The target was a nitroreductase from Actinomycetes.

Target sequence: MDWSRENAEQYMSSGGTEGTEMKGKPVVLLTTVGAKTGKLRKTPLMRVEHNGQYAIVASLGGAPKHPVWYHNVVKNPRVELQDGTVTGDYDAREVFGDEKAQWWERAVAAWPDYADYQQKTDREIPVFVLTPVG

Starting binder sequence: YREELKGILREILASNDDVDQIAERAESRYMEFVDLPQDSPAYAFMLESVTQLLGLYEPDDPFDEADARAHVRSSLAKLN

Predicted structure:
């Protein structure tokens, strides 16, 4: 069984009232434009929020390659994010240095396994900050 | 573990998924094994399979659905 597929389907079909947690931690639903197909793709990600901005973390469990959605965001940084029942458009910006360190700390606080994932790989796990459009 | 992994790969092959969906499903099914020890054969197999698939998956590359399915078939063949 596809563990994230059930969350995404429940999230969408319930309008954000079901499928909103993983191991008791809140999840958001990212919508990107597929880099190869141009079709909309939905990806459940751990919720990392601070003052109306979000972070999305391209960890893929510490695998040595970036997840597909990373490529989608790089090609088209205008994304949609659903946080529970609230959906909005955001512009994604990859962060580095001190800004990345701050957001990484918030990400690990939200999902401690990110620290373990980074230890599994020499790949610098990307972090994007999502800023509301408008 | 081999029979479980065969089931996962056969499910992907039986789908009508496009190239993006095949890659995303492989990622999602790999993540089901991420909490196992790194030397677990099931984890190692799924990690290797998804890593090889993603190494072929580049936005500007002509890699398509047929290529993705061929990769999944190759992975399945390794399980006998």
């Amino acid at each position: 069984m596809d563990w994230s597929r059930e969350n995404a389907e429940q999230y969408m079909s319930s309008g954000g009232t079901e499928g909103t947690e993983m191991k008791g931690k809140p999840v958001v639903l990212l919508t990107t434009v597929g880099a190869k197909t141009g079709k909309l793709r939905k990806t459940p990600l751990m919720r990392v929020e601070h003052n109306g901005q979000y972070a999305i973390v391209a960890s893929l469990g510490g695998a040595p390659k970036h997840p597909v959605w990373y490529h989608n965001v790089v090609k088209n940084p205008r994304v949609e994010l659903q946080d529970g029942t609230v959906t909005g458009d955001y512009d994604a910006r990859e962060v580095f240095g001190d800004e990345k360190a701050q957001w990484w700390e918030r990400a690990v606080a939200a999902w401690p396994d990110y620290a373990d994932y980074q230890q599994k790989t020499d790949r610098e796990i990307p972090v994007f900050v999502l800023t509301p459009v408008g | 573990y081999r029979e479980e992994l065969k089931g996962i790969l056969r499910e992907i092959l039986a789908s009508n998924d496009d190239v993006d969906q095949i890659a995303e499903r492989a990622e999602s099914r790999y993540m089901e094994f991420v909490d196992l020890p790194q030397d677990s054969p099931a984890y190692a197999f799924m990690l290797e399979s998804v890593t090889q698939l993603l190494g072929l998956y580049e936005p500007d590359d002509p890699f398509d659905e047929a290529d993705a399915r061929a990769h999944v078939r190759s992975s399945l063949a390794k399980l006998n």

All structures, and every verdict on whether a change helped, hurt or preserved binding, were computed rather than measured.

The first design changed the binder's Leu54 to Asp, in helix 3, where the leucine lay against the target's Lys65. This variant was predicted to bind less strongly than the template, meaning the best design so far, here the starting binder. Asp54 formed a salt bridge with Lys65, but the binder's Tyr30 lost its hydrogen bonds to the backbone of the target's Leu60 and Gly61. An exposed ion pair competes with water, and this one probably could not repay the losses elsewhere.

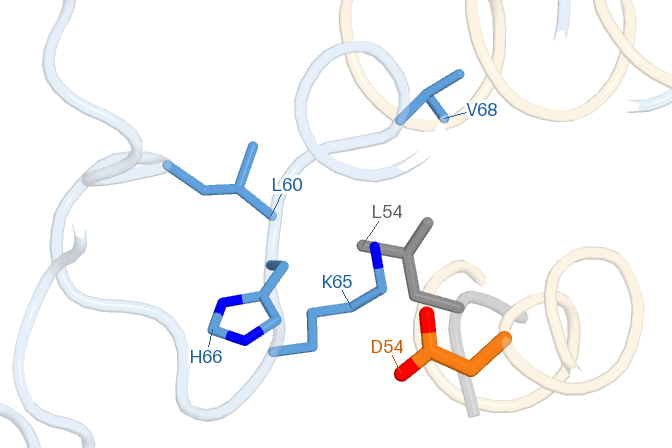
Leu54 to Asp near the target's Leu60, Lys65, His66 and Val68, with the old side chain gray, the new one orange and target residues blue. In every panel, a dashed line is a polar contact in that particular model; the text follows the consensus of the predictions, so the two can differ.

Also in helix 3, Leu47 to Phe replaced a side chain that rested on the target's Ala63. The binder with this mutation was expected to underperform the template. The ring met the target's Pro64 instead, while the binder's Tyr30 lost its bond to Leu60 and its Met31 left the target's Trp3. The bulkier residue may have nudged the binder out of its seat.

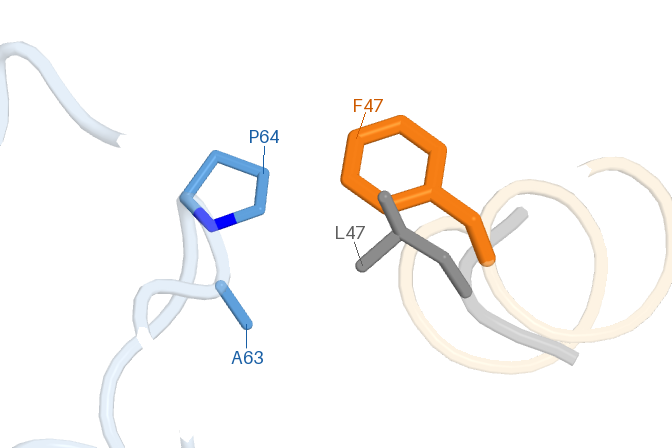
Leu47 to Phe, with the target's Ala63 and Pro64.

The next design combined Val19 to Ile, in helix 2 against the target's Lys36, with Leu47 to Pro, at the Ala63 contact. Modelling indicated a greatly weakened interface. Ile19 still touched Lys36, but Pro47 had no lasting partner, the binder shifted, and its Tyr30 lost its backbone bonds. Proline disrupts helices and is the likelier cause, although the mutations were not tested apart.

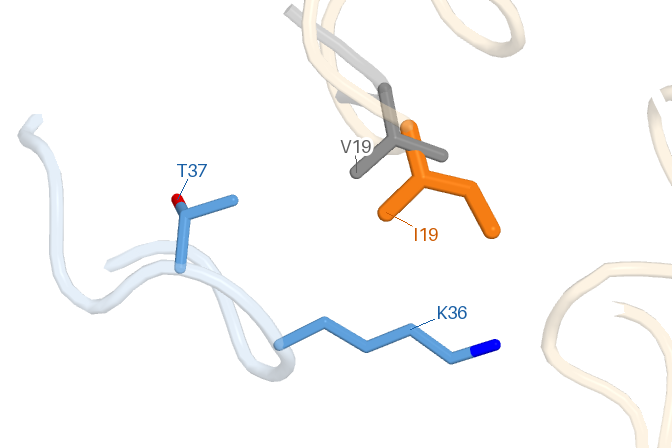
Val19 to Ile, with the target's Lys36 and Thr37.

Asp18 to Trp was paired with Ser28 to Met. Asp18, in a binder loop, had touched the target's Thr37 and formed salt bridges with Lys39 and Arg41; Ser28, in helix 2, had hydrogen-bonded to the backbone of the target's Ser4. Binding was expected to fall far below the template's. The binder could not be placed reliably, so its new contacts were unknown. Both mutations traded a small polar group for a large hydrophobic one, and either could have been responsible.

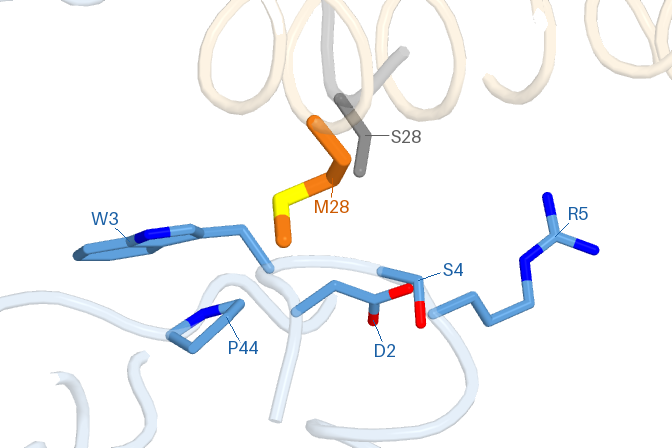
Ser28 to Met, with the target's Asp2, Trp3, Ser4, Arg5 and Pro44.

Tyr30 to Arg altered the helix 2 residue that hydrogen-bonded to the backbone of the target's Leu60 and Gly61 and lay against Leu60 and Ala63. The complex was predicted to form far less readily, and no trustworthy arrangement emerged. Tyrosine offers a flat surface and a hydroxyl at a fixed reach, a combination that flexible, charged arginine probably could not supply to this loop.

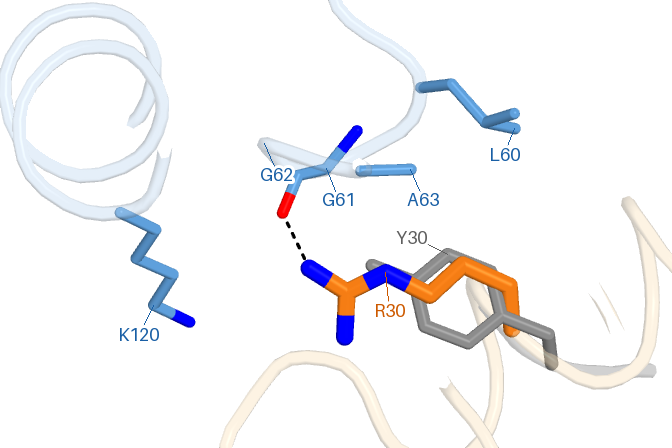
Tyr30 to Arg, with the target's Leu60, Gly61, Gly62, Ala63 and Lys120.

Gln38 to Leu changed a binder loop residue that leaned on the target's Lys120. The variant was predicted to bind about as strongly, and the template was retained. Leucine kept the contact, suggesting that it relied on lysine's hydrocarbon stem and did not need glutamine's amide.

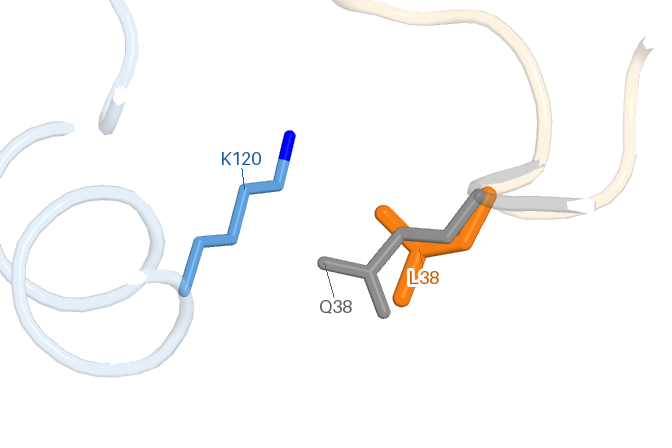
Gln38 to Leu, with the target's Lys120.

Glu27 to Asp shortened a helix 2 side chain that touched the target's Leu60, Pro67 and Val68 and hydrogen-bonded to the Val68 backbone. This binder was expected to fall well short of the template. Asp27 kept those contacts, but the binder's Tyr30 lost its bond to Leu60, Met31 left Trp3, and Leu47 left Ala63. Holding the same hydrogen bond with a shorter arm may have pulled the rest of the interface out of register.

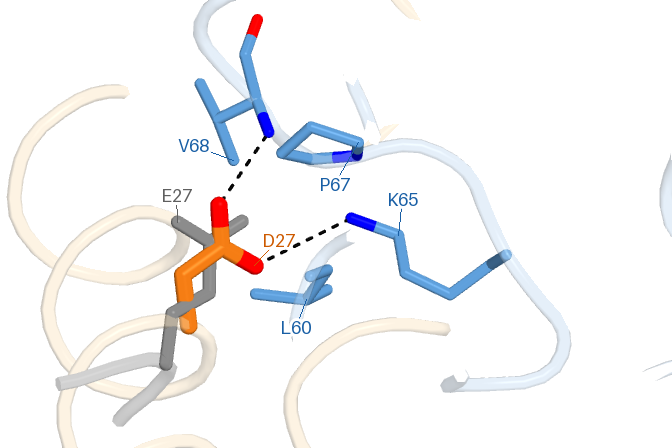
Glu27 to Asp, with the target's Leu60, Lys65, Pro67 and Val68.

Asp20 to Gln came together with Glu58 to Leu. Asp20, in helix 2, had a hydrogen bond to the target's Thr37 and a salt bridge with Arg41; Glu58, in helix 3, had a backbone hydrogen bond with the target's Lys36. The prediction was a much weaker interface. Both hydrogen bonds survived and Gln20 reached the target's Gly34 and Val68, but the salt bridge went, as did the bond from the binder's Tyr30 to Leu60. Removing acids beside a basic surface plausibly hurt, though the cost could not be assigned to either mutation.

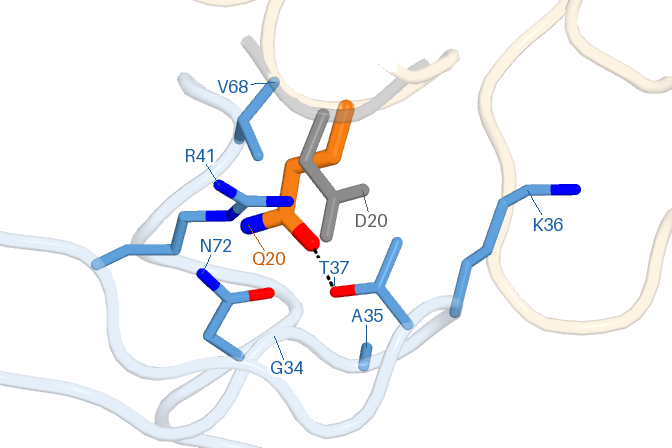
Asp20 to Gln, with the target's Gly34, Ala35, Lys36, Thr37, Arg41, Val68 and Asn72.

Asp35 to Ser removed a charge from a binder loop, where it had paired with the target's Lys23 but also sat near the target's Asp113. Binding was expected to stay about level, so the template stood. Serine only grazed Lys23. Losing an attraction and a repulsion together may have roughly cancelled out.

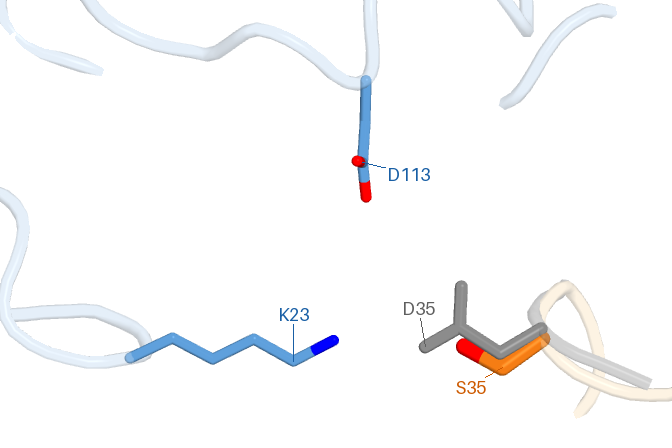
Asp35 to Ser, with the target's Lys23 and Asp113.

Tyr57 to Arg replaced a helix 3 ring that lay against the target's Lys36, Val68 and His71. In the prediction, the complex formed much less readily. Arginine merely brushed His71, and the binder lost the hydrogen bonds from Glu58 to Lys36 and from Tyr30 to Leu60. The ring's broad surface was probably missed, and a positive charge near Lys36 may have added to the cost.

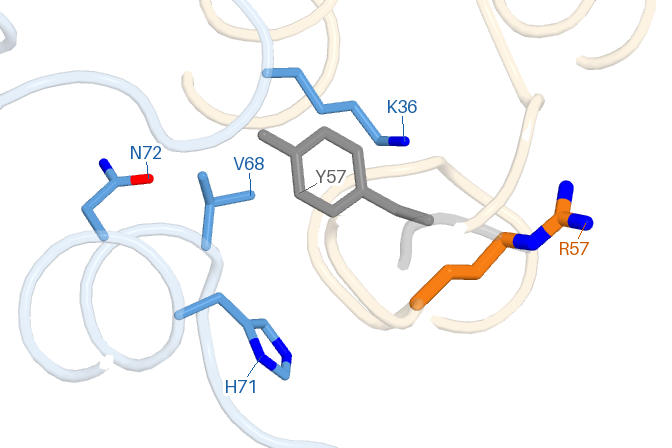
Tyr57 to Arg, with the target's Lys36, Val68, His71 and Asn72.

Asp20 to Tyr revisited the binder's link to the target's Thr37 and Arg41, this time alone. The variant was predicted to bind less strongly. Tyrosine spread across the target from Gly34 to Thr37, touched Arg41 and Val68, and hydrogen-bonded to the backbone of Ala35 and Lys36. However, the salt bridge was gone, the binder's Val19 and Tyr57 left Lys36, and its Glu24 left Val68. The ring apparently gained its contacts at its neighbours' expense.

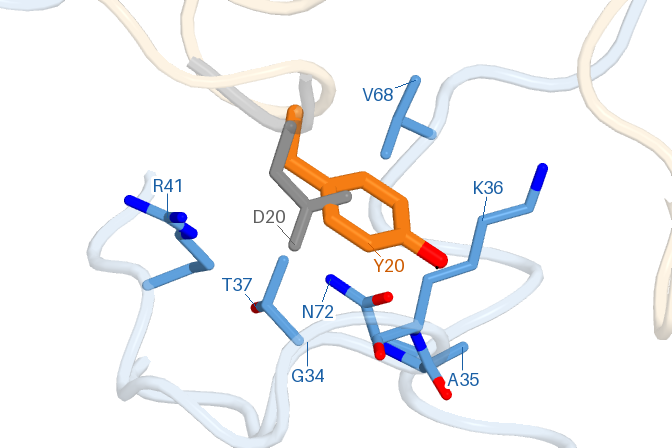
Asp20 to Tyr, with the target's Gly34, Ala35, Lys36, Thr37, Arg41, Val68 and Asn72.

Leu47 to Val trimmed the side chain facing the target's Ala63. This binder was expected to roughly match the template, which stayed in place. Valine still reached Ala63, and elsewhere the binder's Glu58 gained a salt bridge with Lys65 while Asp20 lost its own with Arg41. Taken with the phenylalanine and proline designs, this suggested that a modest aliphatic residue suited position 47.

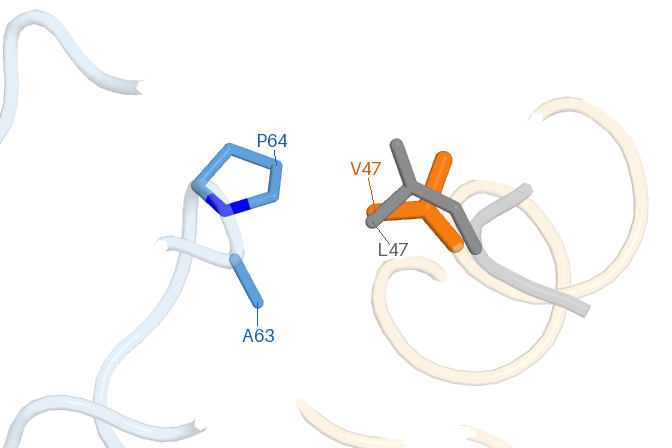
Leu47 to Val, with the target's Ala63 and Pro64.

Tyr57 to Val put a small hydrophobic residue where the ring had met the target's Lys36, Val68 and His71. Modelling pointed to a weaker interface. Valine made only faint contact with Lys36 and Val68 and did not reach His71. The predicted loss was smaller than with arginine, consistent with both lacking the ring but only arginine adding an unfavorable charge.

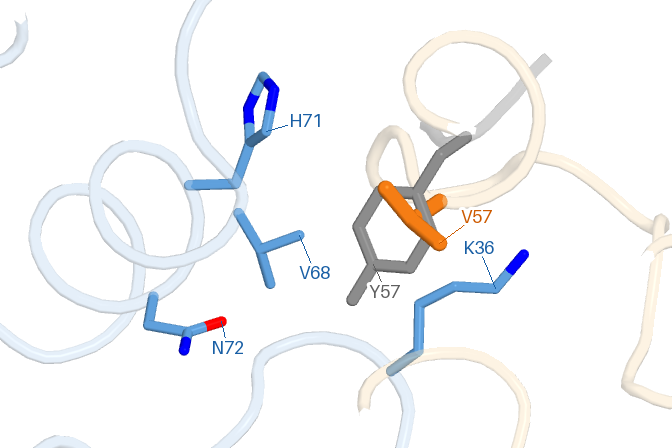
Tyr57 to Val, with the target's Lys36, Val68, His71 and Asn72.

Pro59 to Ala changed a helix 3 residue that touched the target's Ala35 and His71. Binding was expected to increase, and this design became the template. Ala59 had no steady contact of its own, but its neighbours rearranged. The binder's Glu58 formed a salt bridge with the target's Lys65 and met His71, while Tyr57 took over backbone bonding to Lys36 from Glu58, Asp61 and Phe63. Removing proline's constraint probably let this stretch settle more comfortably.

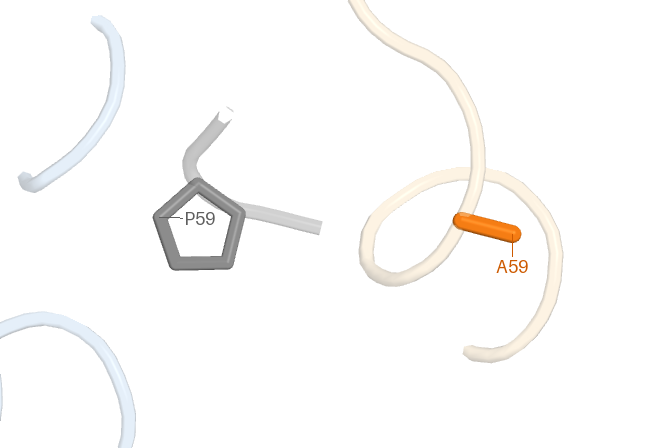
Pro59 to Ala, with the old binder laid onto the new pose and no target residue close enough to draw.

On that template, Arg25 to His was combined with Gly55 to Ala. Arg25, in helix 2, had sat near the like charge of the target's Arg5, and Gly55, in helix 3, had just skimmed the target's Lys65. The complex was predicted to form more readily, and both mutations were carried forward. His25 rested against the target's Asp2, which the binder's Arg29 left, and the binder's Glu11 gained a hydrogen bond to the backbone of the target's Met1. Ala55 still only skimmed Lys65. Relief of charge repulsion, a steadier helix with alanine, or both could explain the gain.

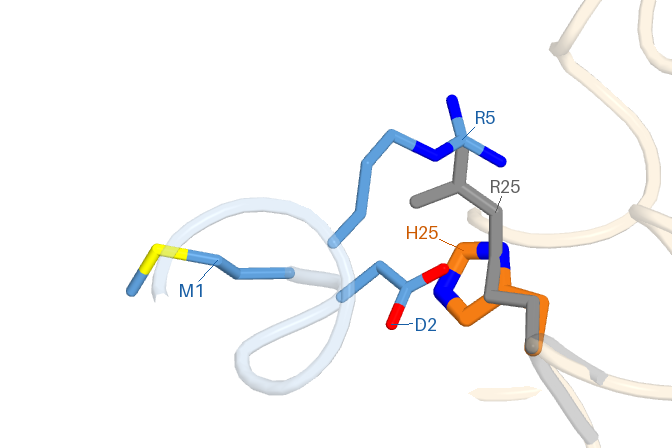
Arg25 to His, with the target's Met1, Asp2 and Arg5.

Ala23 to Leu enlarged a helix 2 residue that scarcely reached the target's Val68. The variant was predicted to bind more strongly and became the template. Leucine settled against Val68, while the binder's Glu24 and Glu27 stopped pressing on that residue and its Val19 left Lys36. A hydrophobic partner probably suited the valine better than the stems of glutamates had.

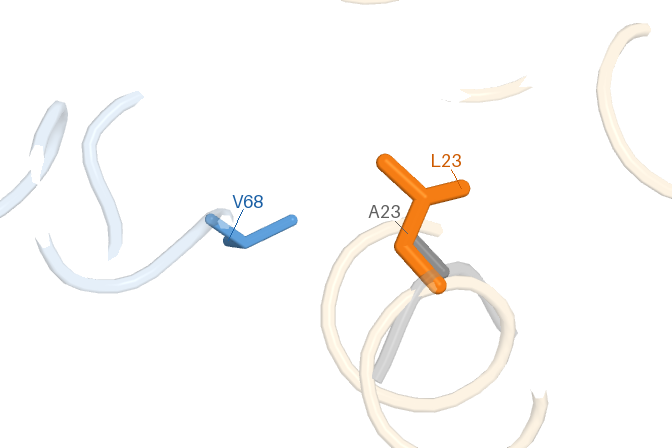
Ala23 to Leu, with the target's Val68.

Glu27 to Ile replaced the side chain that still touched the target's Leu60 and Pro67 and hydrogen-bonded to the Val68 backbone. This binder was expected to underperform the template by a wide margin. Isoleucine kept only Leu60, and the binder's Glu11 lost its hold on the target's Met1. Together with the aspartate design, this suggested that the site needed both glutamate's length and its hydrogen-bonding tip.

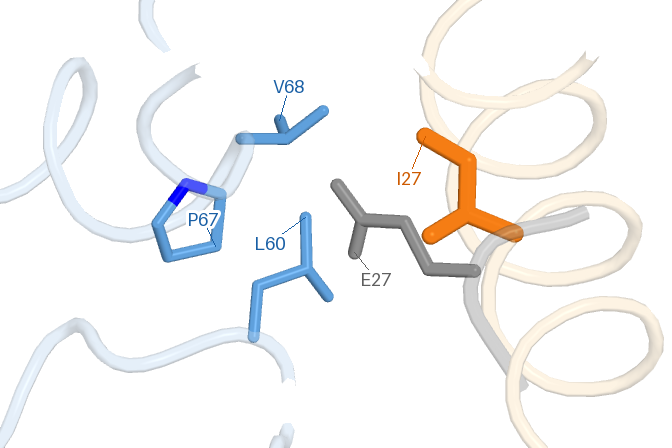
Glu27 to Ile, with the target's Leu60, Pro67 and Val68.

The best design overall therefore carried Pro59 to Ala, Arg25 to His, Gly55 to Ala and Ala23 to Leu. It was predicted to bind far more strongly than the starting binder, with a confidently modelled interface.

Final binder sequence: YREELKGILREILASNDDVDQILEHAESRYMEFVDLPQDSPAYAFMLESVTQLLALYEADDPFDEADARAHVRSSLAKLN

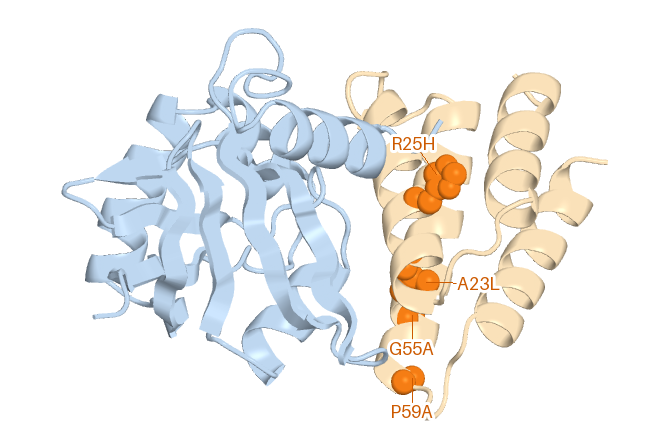
The whole final complex, with the target pale blue, the binder pale orange and the side chains that differ from the start as orange spheres.

The predictions favored a binder anchored on the target's loop from Leu60 to Pro67 and the adjoining Val68. Binder positions 27 and 30 carried that anchor, with glutamate and tyrosine each reaching the target's backbone, and many weaker designs lost Tyr30's bond to Leu60 even when mutated elsewhere. Also favored were an aromatic ring at 57 against the target's Lys36 and His71, leucine at 23 against Val68, leucine over aspartate at 54, and leucine or valine at 47. Aspartates at 18 and 20 complemented the target's Lys39 and Arg41, although Asp18 was never tested alone and Asp20's salt bridge was once lost without a net cost. Alanine was preferred to proline at 59, His25 and Ala55 were supported only as a pair, and positions 35 and 38 tolerated the changes tried.

The predictions argued against arginine in place of either anchoring tyrosine, a shorter or nonpolar residue at 27, bulky rings at 20 or 47, and probably proline at 47. A new salt bridge or a wider footprint did not pay when it unsettled the contacts around it.